# A minibinder against a response regulator receiver protein from Candidatus Accumulibacter

Target sequence: MSILIVDDSAVVRAMLREMLARIEGAEVVGEFETPAAAIARIRSNPPDIVLLDIQLVNGSGLEVLRAVSAEQPSVKVLVFTNFAEDVYRKRCLEAGAYAFYDKKSDLHALRQTLSGLAIRAPDSPDGRHAYGPGA

Starting binder sequence: MREKFKSIAEKLLKKHGIDVDELKEDFDTVLDYYRKGGVKAMKRILEKVKEGENLRDKVKAAATLLLVAAFDADEEDLKELSSVAESFVNL

A model of the two together, with the target as the first chain:
């Protein structure tokens, strides 16, 4: 499961890299700080997932979200942002975001979603997966 | 020991001309991560920050993590982080 990080905060990118390193099957394939660079990379080699902050330098992550939704609809965009007011949540979901997470409170929920996507609810009726919420 | 973490962070910010107000939004995100993952999570991020290539980014990230530790970590957690925190002194 390939993941591209779009966030202009070095500590947030480091935090996300560490979190993803602990998720089996997740691989960070790039990190970008601006909409233009992220869009160019997504067009050339689309990832499975984009972790997207809508609060970016010189622009809005909505630009990335709209471009991906129009051109690469199989890419799941997970928004992770401090700008979590209802108006932004609604706009992101209407623009095609897979999910929307508030940086101030939702990191655990983000991790759970990514873990589930990486594992992909397998056809495994024997119940041998040690699949559960992380600590 | 709390004062040592603050001092390292303040020296890094001053040396590299970074206003502490630039860290404000990231502080809350990192604080939430620390409170849910504990000292082990914090230590792993500090090690990941060392792997970065951009010096200004490393300084901002390290300073944010050290200030969160100074704010919220207890004495045992501060001891656990002390060695990796000191590795940033000369950055």
């Amino acid at each position: 499961m390939s993941i591209l990080i779009v966030d202009d905060s070095a500590v947030v990118r480091a935090m996300l890299r560490e979190m993803l390193a602990r998720i089996e099957g997740a691989e960070v394939v790039g990190e970008f700080e601006t909409p233009a660079a992220a869009i160019a990379r997504i067009r050339s080699n689309p990832p499975d997932i984009v972790l997207l902050d809508i609060q970016l330098v010189n622009g809005s992550g909505l630009e990335v979200l709209r471009a991906v939704s129009a051109e690469q609809p199989s890419v799941k965009v997970l928004v992770f942002t401090n700008f979590a007011e209802d108006v932004y949540r609604k706009r992101c979901l209407e623009a095609g975001a897979y999910a929307f997470y508030d940086k101030k409170s939702d990191l655990h929920a983000l991790r759970q979603t990514l873990s589930g996507l990486a594992i992909r609810a397998p056809d495994s009726p024997d119940g041998r997966h040690a699949y559960g919420p992380g600590a | 020991m709390r004062e040592k973490f603050k001092s390292i962070a303040e020296k890094l910010l001053k040396k590299h001309g970074i206003d502490v107000d630039e860290l404000k939004e990231d502080f809350d995100t990192v604080l939430d991560y620390y409170r849910k993952g504990g000292v082990k999570a914090m230590k792993r991020i500090l090690e990941k920050v060392k792997e970065g290539e951009n010096l200004r980014d490393k300084v901002k990230a390290a300073a944010t993590l050290l200030l969160v530790a100074a704010f919220d970590a207890d004495e045992e957690d501060l001891k656990e982080l002390s060695s990796v925190a000191e590795s940033f002194v000369n950055l």

The site centred on the target helix running from A10 to R22. Its first turns offered a nonpolar surface made of A10, V11, A14 and M15, preceded by S9 and bordered by the charged R13, R17 and E18. Target L107, H108 and R111 formed one flank. The 91-residue binder approached this surface with its second, third and fourth helices.

All structures and binding effects described here were computed, and none was tested experimentally. Each candidate carried one binder mutation and was compared with the running best, initially the starting design.

## Around target V11 and M15

The first candidate carried T64R, in binder helix 4, where the threonine had no lasting contact with the target. Predicted affinity fell sharply, and the binder could no longer be placed with confidence. Position 64 lay near target V11, so a long, charged side chain may have found neither room nor a partner there.

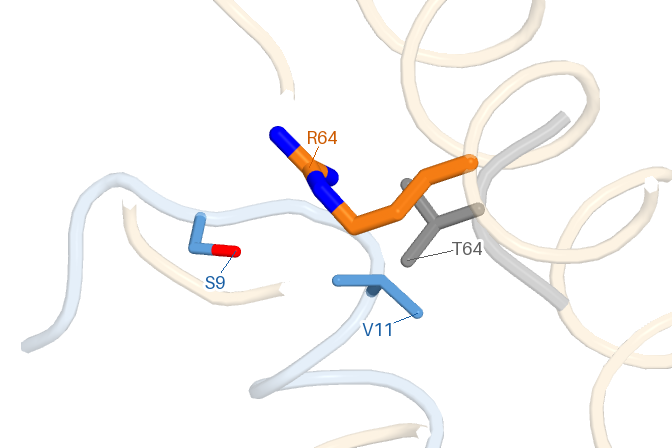
T64R is shown near target S9 and V11, with the old side chain in gray, the new one in orange and target residues in blue. These views use one predicted model apiece and draw its polar contacts as dashes; the text goes by what most predictions agree on, which may be fewer bonds.

D26L replaced a helix 2 aspartate that hydrogen-bonded to target S9 and rested against V11. This candidate was predicted to bind far more weakly, and it gave no reliable bound arrangement. A leucine side chain cannot accept a hydrogen bond, and any added nonpolar contact probably failed to make up for a well-placed carboxylate.

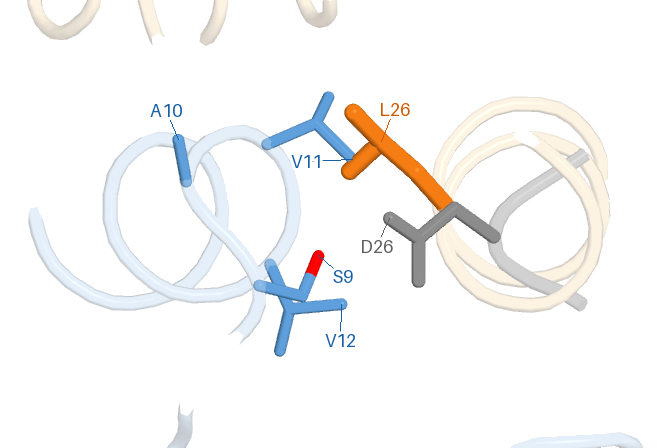
D26L is laid onto the earlier design's pose, beside target S9, A10, V11 and V12.

One turn along, T29Q altered a threonine that nestled against target M15, F80 and K103. The result was expected to be a much weaker binder. Its placement was too uncertain for new contacts to be read, but a longer, more polar glutamine plausibly fitted poorly where a compact, branched residue had sat.

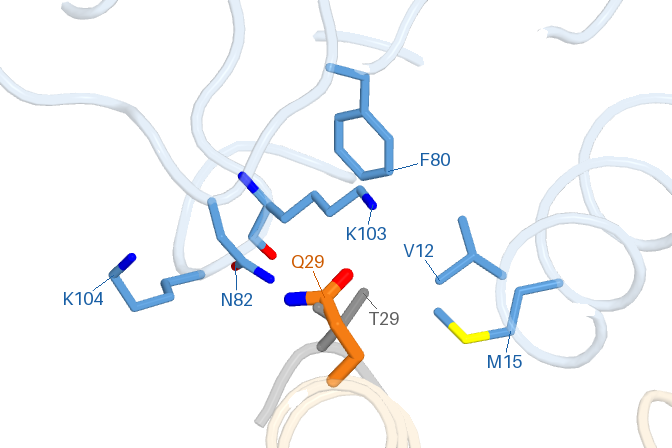
T29Q appears among target V12, M15, F80, N82, K103 and K104.

In helix 4, D57Y put an aromatic ring in place of an aspartate that touched target A10. Predicted affinity dropped steeply, with no dependable model of the complex. The large, rigid tyrosine may have been hard to accommodate, although no contacts were available to confirm that. The starting design remained the running best.

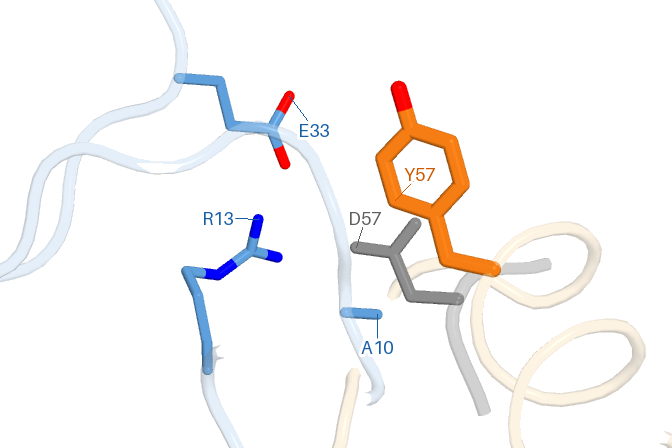
D57Y is drawn with target A10, R13 and E33.

## The flank at target H108

K36E reversed the charge of a helix 2 lysine that lay against target H108. This candidate was predicted to bind more tightly and became the running best. The glutamate stayed against H108, hydrogen-bonded to it, and formed a salt bridge with target R111. A patch of histidine and arginine presumably suited an acidic partner better than another positive charge.

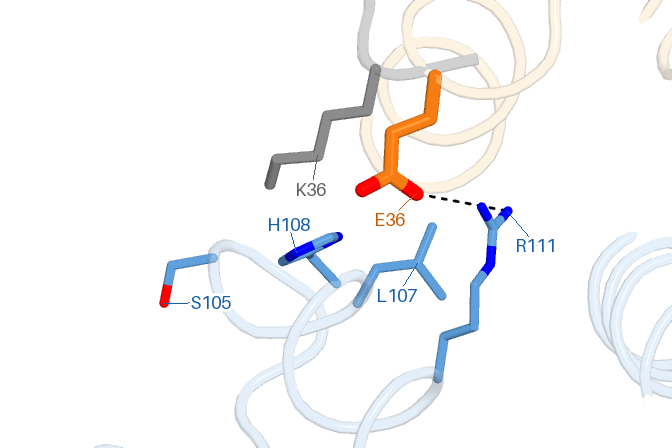
K36E faces target S105, L107, H108 and R111.

## The beginning of the central target helix

With E36 in place, A61W exchanged a helix 4 alanine that sat against target A10 and V11 for the largest side chain. A large fall in predicted affinity followed, and the modelling settled on no trustworthy pose. Where a methyl group already reaches the target, the backbones are close, so an indole ring probably held the helices apart.

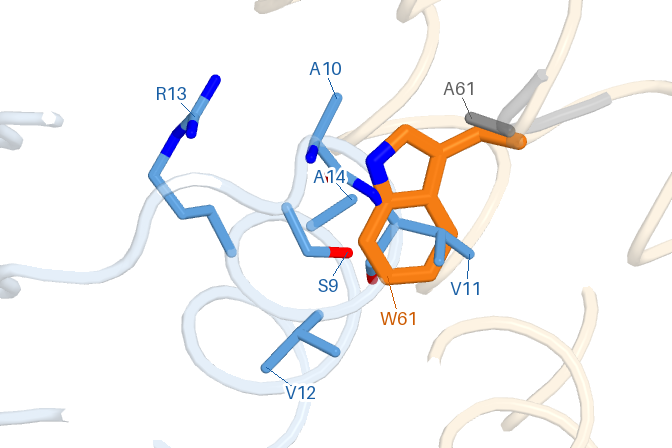
A61W is superimposed on the earlier design's pose, with target S9, A10, V11, V12, R13 and A14.

D26E lengthened by one methylene the binder aspartate that bonded to target S9 and touched V11. The candidate was predicted to bind much more weakly. Yet the glutamate kept both interactions and also leaned on S9, so the contacts alone did not explain the loss. Taken with D26L, the result suggested a need for both the carboxylate and the short reach of aspartate. D26 was retained.

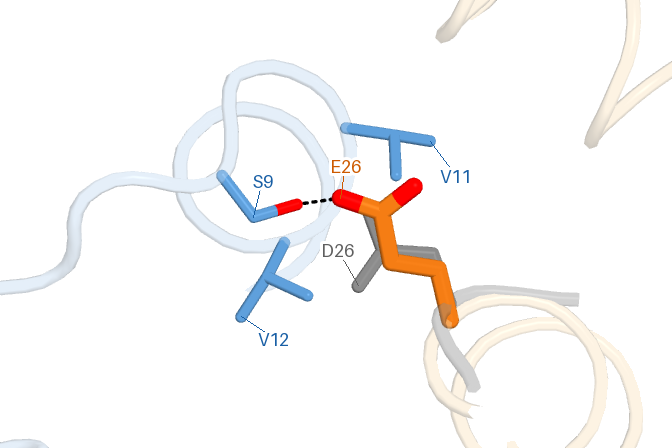
D26E is shown beside target S9, V11 and V12.

## Along the central target helix

G37M added a side chain at a helix 2 glycine that had made no consistent target contact. Predicted affinity rose, and M37 joined E36 in the running best. The methionine lay against target M19 and R111. Elsewhere, binder T29, V30 and D32 gained contacts with target K103, M15 and S105, respectively, while binder Y33 lost its contact with E18. Methionine likely filled unused space, and replacing glycine may also have steadied the helix.

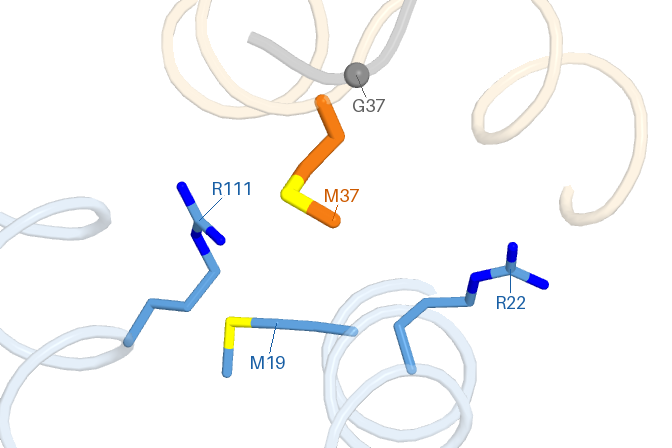
G37M appears with target M19, R22 and R111.

G52E changed another glycine without a stable target contact, this one in the loop after binder helix 3. The candidate was expected to be a stronger binder, and the mutation was carried forward. E52 touched target A10 and formed a salt bridge with R13. Binder Y33 now met target E18 and M19 and hydrogen-bonded to the M19 backbone, while the contacts just gained by T29, V30 and D32 disappeared. The benefit could have come from the charge pair, a less flexible loop or this resettling of helix 2.

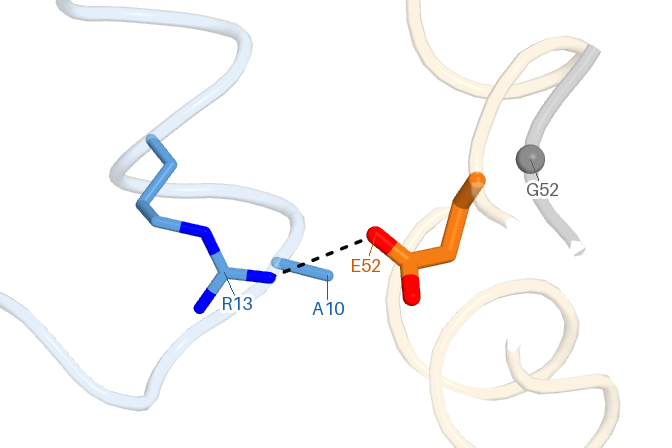
G52E is drawn next to target A10 and R13.

In helix 3, K48I replaced a lysine that ran alongside target R17 and E18 and formed a salt bridge with the latter. It was predicted to bind more tightly, making it the new running best. Isoleucine gave up the bridge but kept contact with both residues and reached target A14. Binder Y33 also gained a hydrogen bond to target E18, and binder M37 met target R22. Covering the alanine and the aliphatic stems of its neighbours was probably worth more than an exposed ion pair, especially as binder R44 still paired with E18.

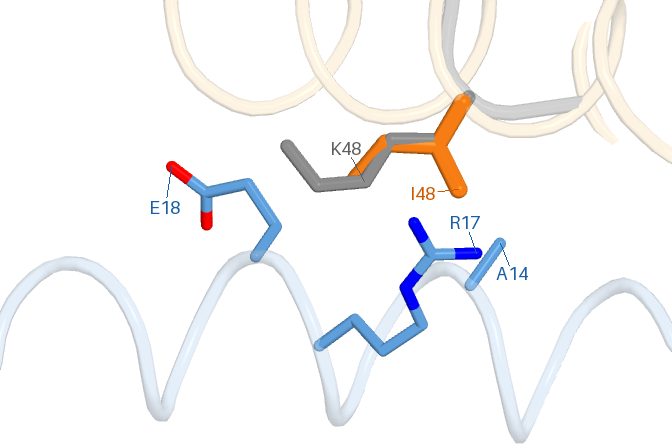
K48I is shown against target A14, R17 and E18.

## Near target E33 and across target M15

D57H removed a binder aspartate that, in the running best, sat close to the like charge of target E33. Predicted affinity was essentially unchanged, and the mutation was not kept. The histidine only grazed target A10 and E33. Any repulsion from the aspartate seems to have cost little, perhaps because water screened it.

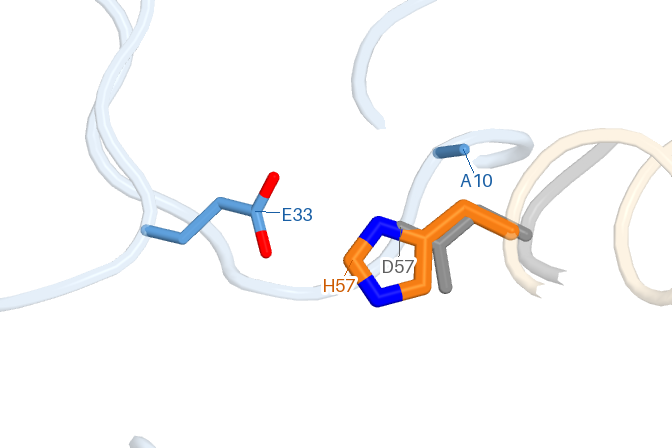
D57H appears near target A10 and E33.

Y33W enlarged the helix 2 tyrosine that lay across target M15, E18, M19 and L107, hydrogen-bonding to E18 and the M19 backbone. This candidate was expected to be a far weaker binder. Tryptophan still touched M15 and L107 but lost the hydrogen bonds and the packing at E18 and M19. Tyrosine apparently suited the spot because its ring fitted the nonpolar surface while its hydroxyl reached polar partners, a geometry the indole could not copy.

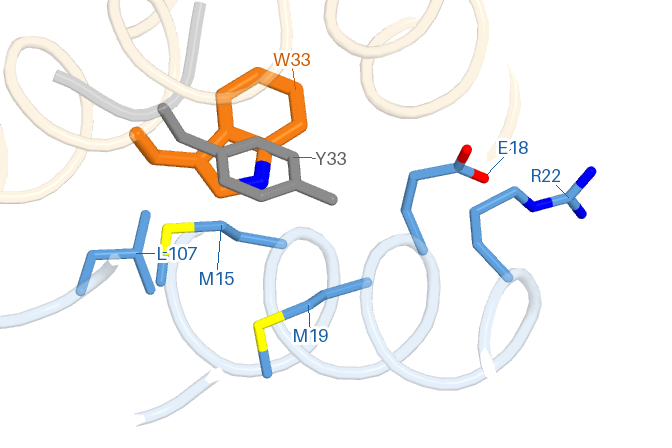
Y33W is surrounded by target M15, E18, M19, R22 and L107.

## The rim at target E33, R13 and R17

D57K placed a positive charge where the binder aspartate had faced target E33. The candidate was predicted to bind about as tightly as the running best, which stayed in place. Lysine did reach E33 and form a salt bridge, but binder E52 now lay near that same acid. The two effects may have cancelled, or an ion pair at this edge may simply have been worth little.

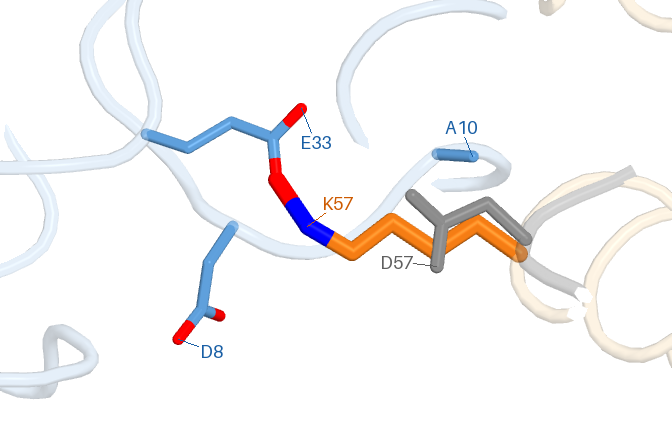
D57K is shown with target D8, A10 and E33.

D57L swapped the same aspartate, still near target E33, for a nonpolar residue. Again predicted affinity held level, and D57 stayed. Leucine brushed target D8, A10, R13 and E33, and binder E52 once more approached E33. With aspartate, histidine, lysine and leucine all comparable, the position appeared to contribute little. Tyrosine's poor showing could have reflected its greater size or the earlier background in which it was tried.

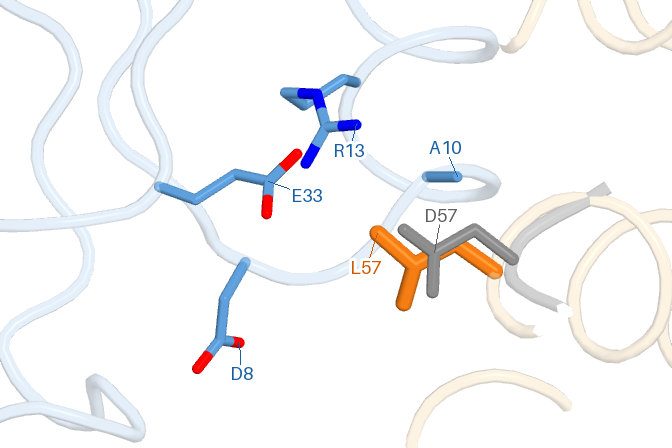
D57L is drawn among target D8, A10, R13 and E33.

E52N shortened and neutralised the binder loop residue that touched target A10 and paired with R13. There was no appreciable change in predicted affinity, so E52 remained. Asparagine made only glancing contact with either residue. This argued against the salt bridge as the main source of the gain from G52E, and having a residue other than glycine in the loop may have mattered more.

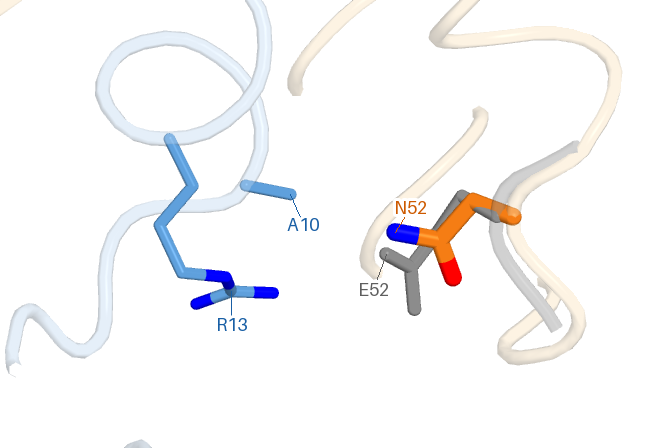
E52N appears beside target A10 and R13.

E51K reversed the charge of a helix 3 glutamate that formed a salt bridge with target R17. The candidate was expected to be neither a stronger nor a weaker binder, and it was not carried forward. Lysine found no steady partner, and contact with target A10 passed from binder E52 to binder D57. This peripheral salt bridge, too, was apparently dispensable.

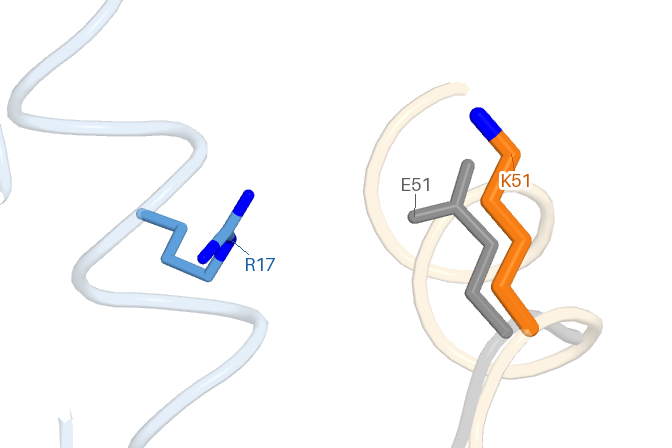
E51K is shown with target R17.

## The whole interface

The best design overall was K36E+G37M+G52E+K48I. It was predicted to bind far more tightly than the starting design, and its interface was modelled with confidence.

Final binder sequence: MREKFKSIAEKLLKKHGIDVDELKEDFDTVLDYYREMGVKAMKRILEIVKEEENLRDKVKAAATLLLVAAFDADEEDLKELSSVAESFVNL

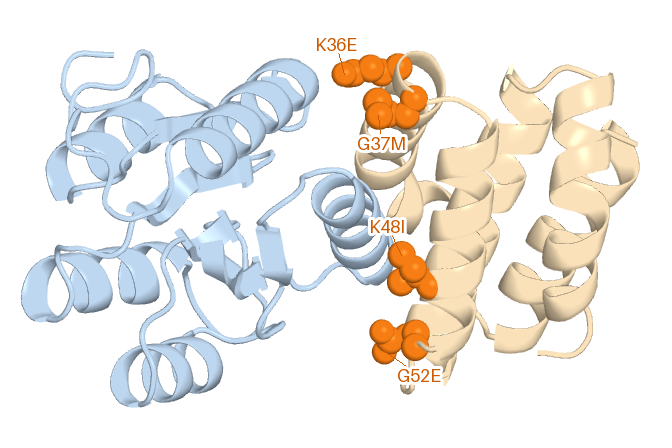
The final complex is shown with the target in pale blue, the binder in pale orange and the side chains that differ from the start as orange spheres.

Against this target, the predictions favored a close fit around V11 and M15, carried by compact binder residues: aspartate at 26 to bond with target S9, threonine at 29, alanine at 61 and threonine at 64, which touched V11 in the final model. Binder V30, I45 and L65 also lined this surface but were never varied. At 33, they favored tyrosine, with its ring on target M15 and L107 and hydrogen bonds to E18 and the M19 backbone.

Around that core, the predictions favored an acidic residue at 36 facing target H108 and R111, nonpolar side chains such as methionine at 37 and isoleucine at 48, and glutamate or asparagine over glycine at 52. Charge at binder positions 51, 52 and 57 made little difference. The changes to avoid, by the same predictions, were leucine or even glutamate at 26, tryptophan at 33, longer or bulkier side chains at 29, 61 and 64, and probably tyrosine at 57.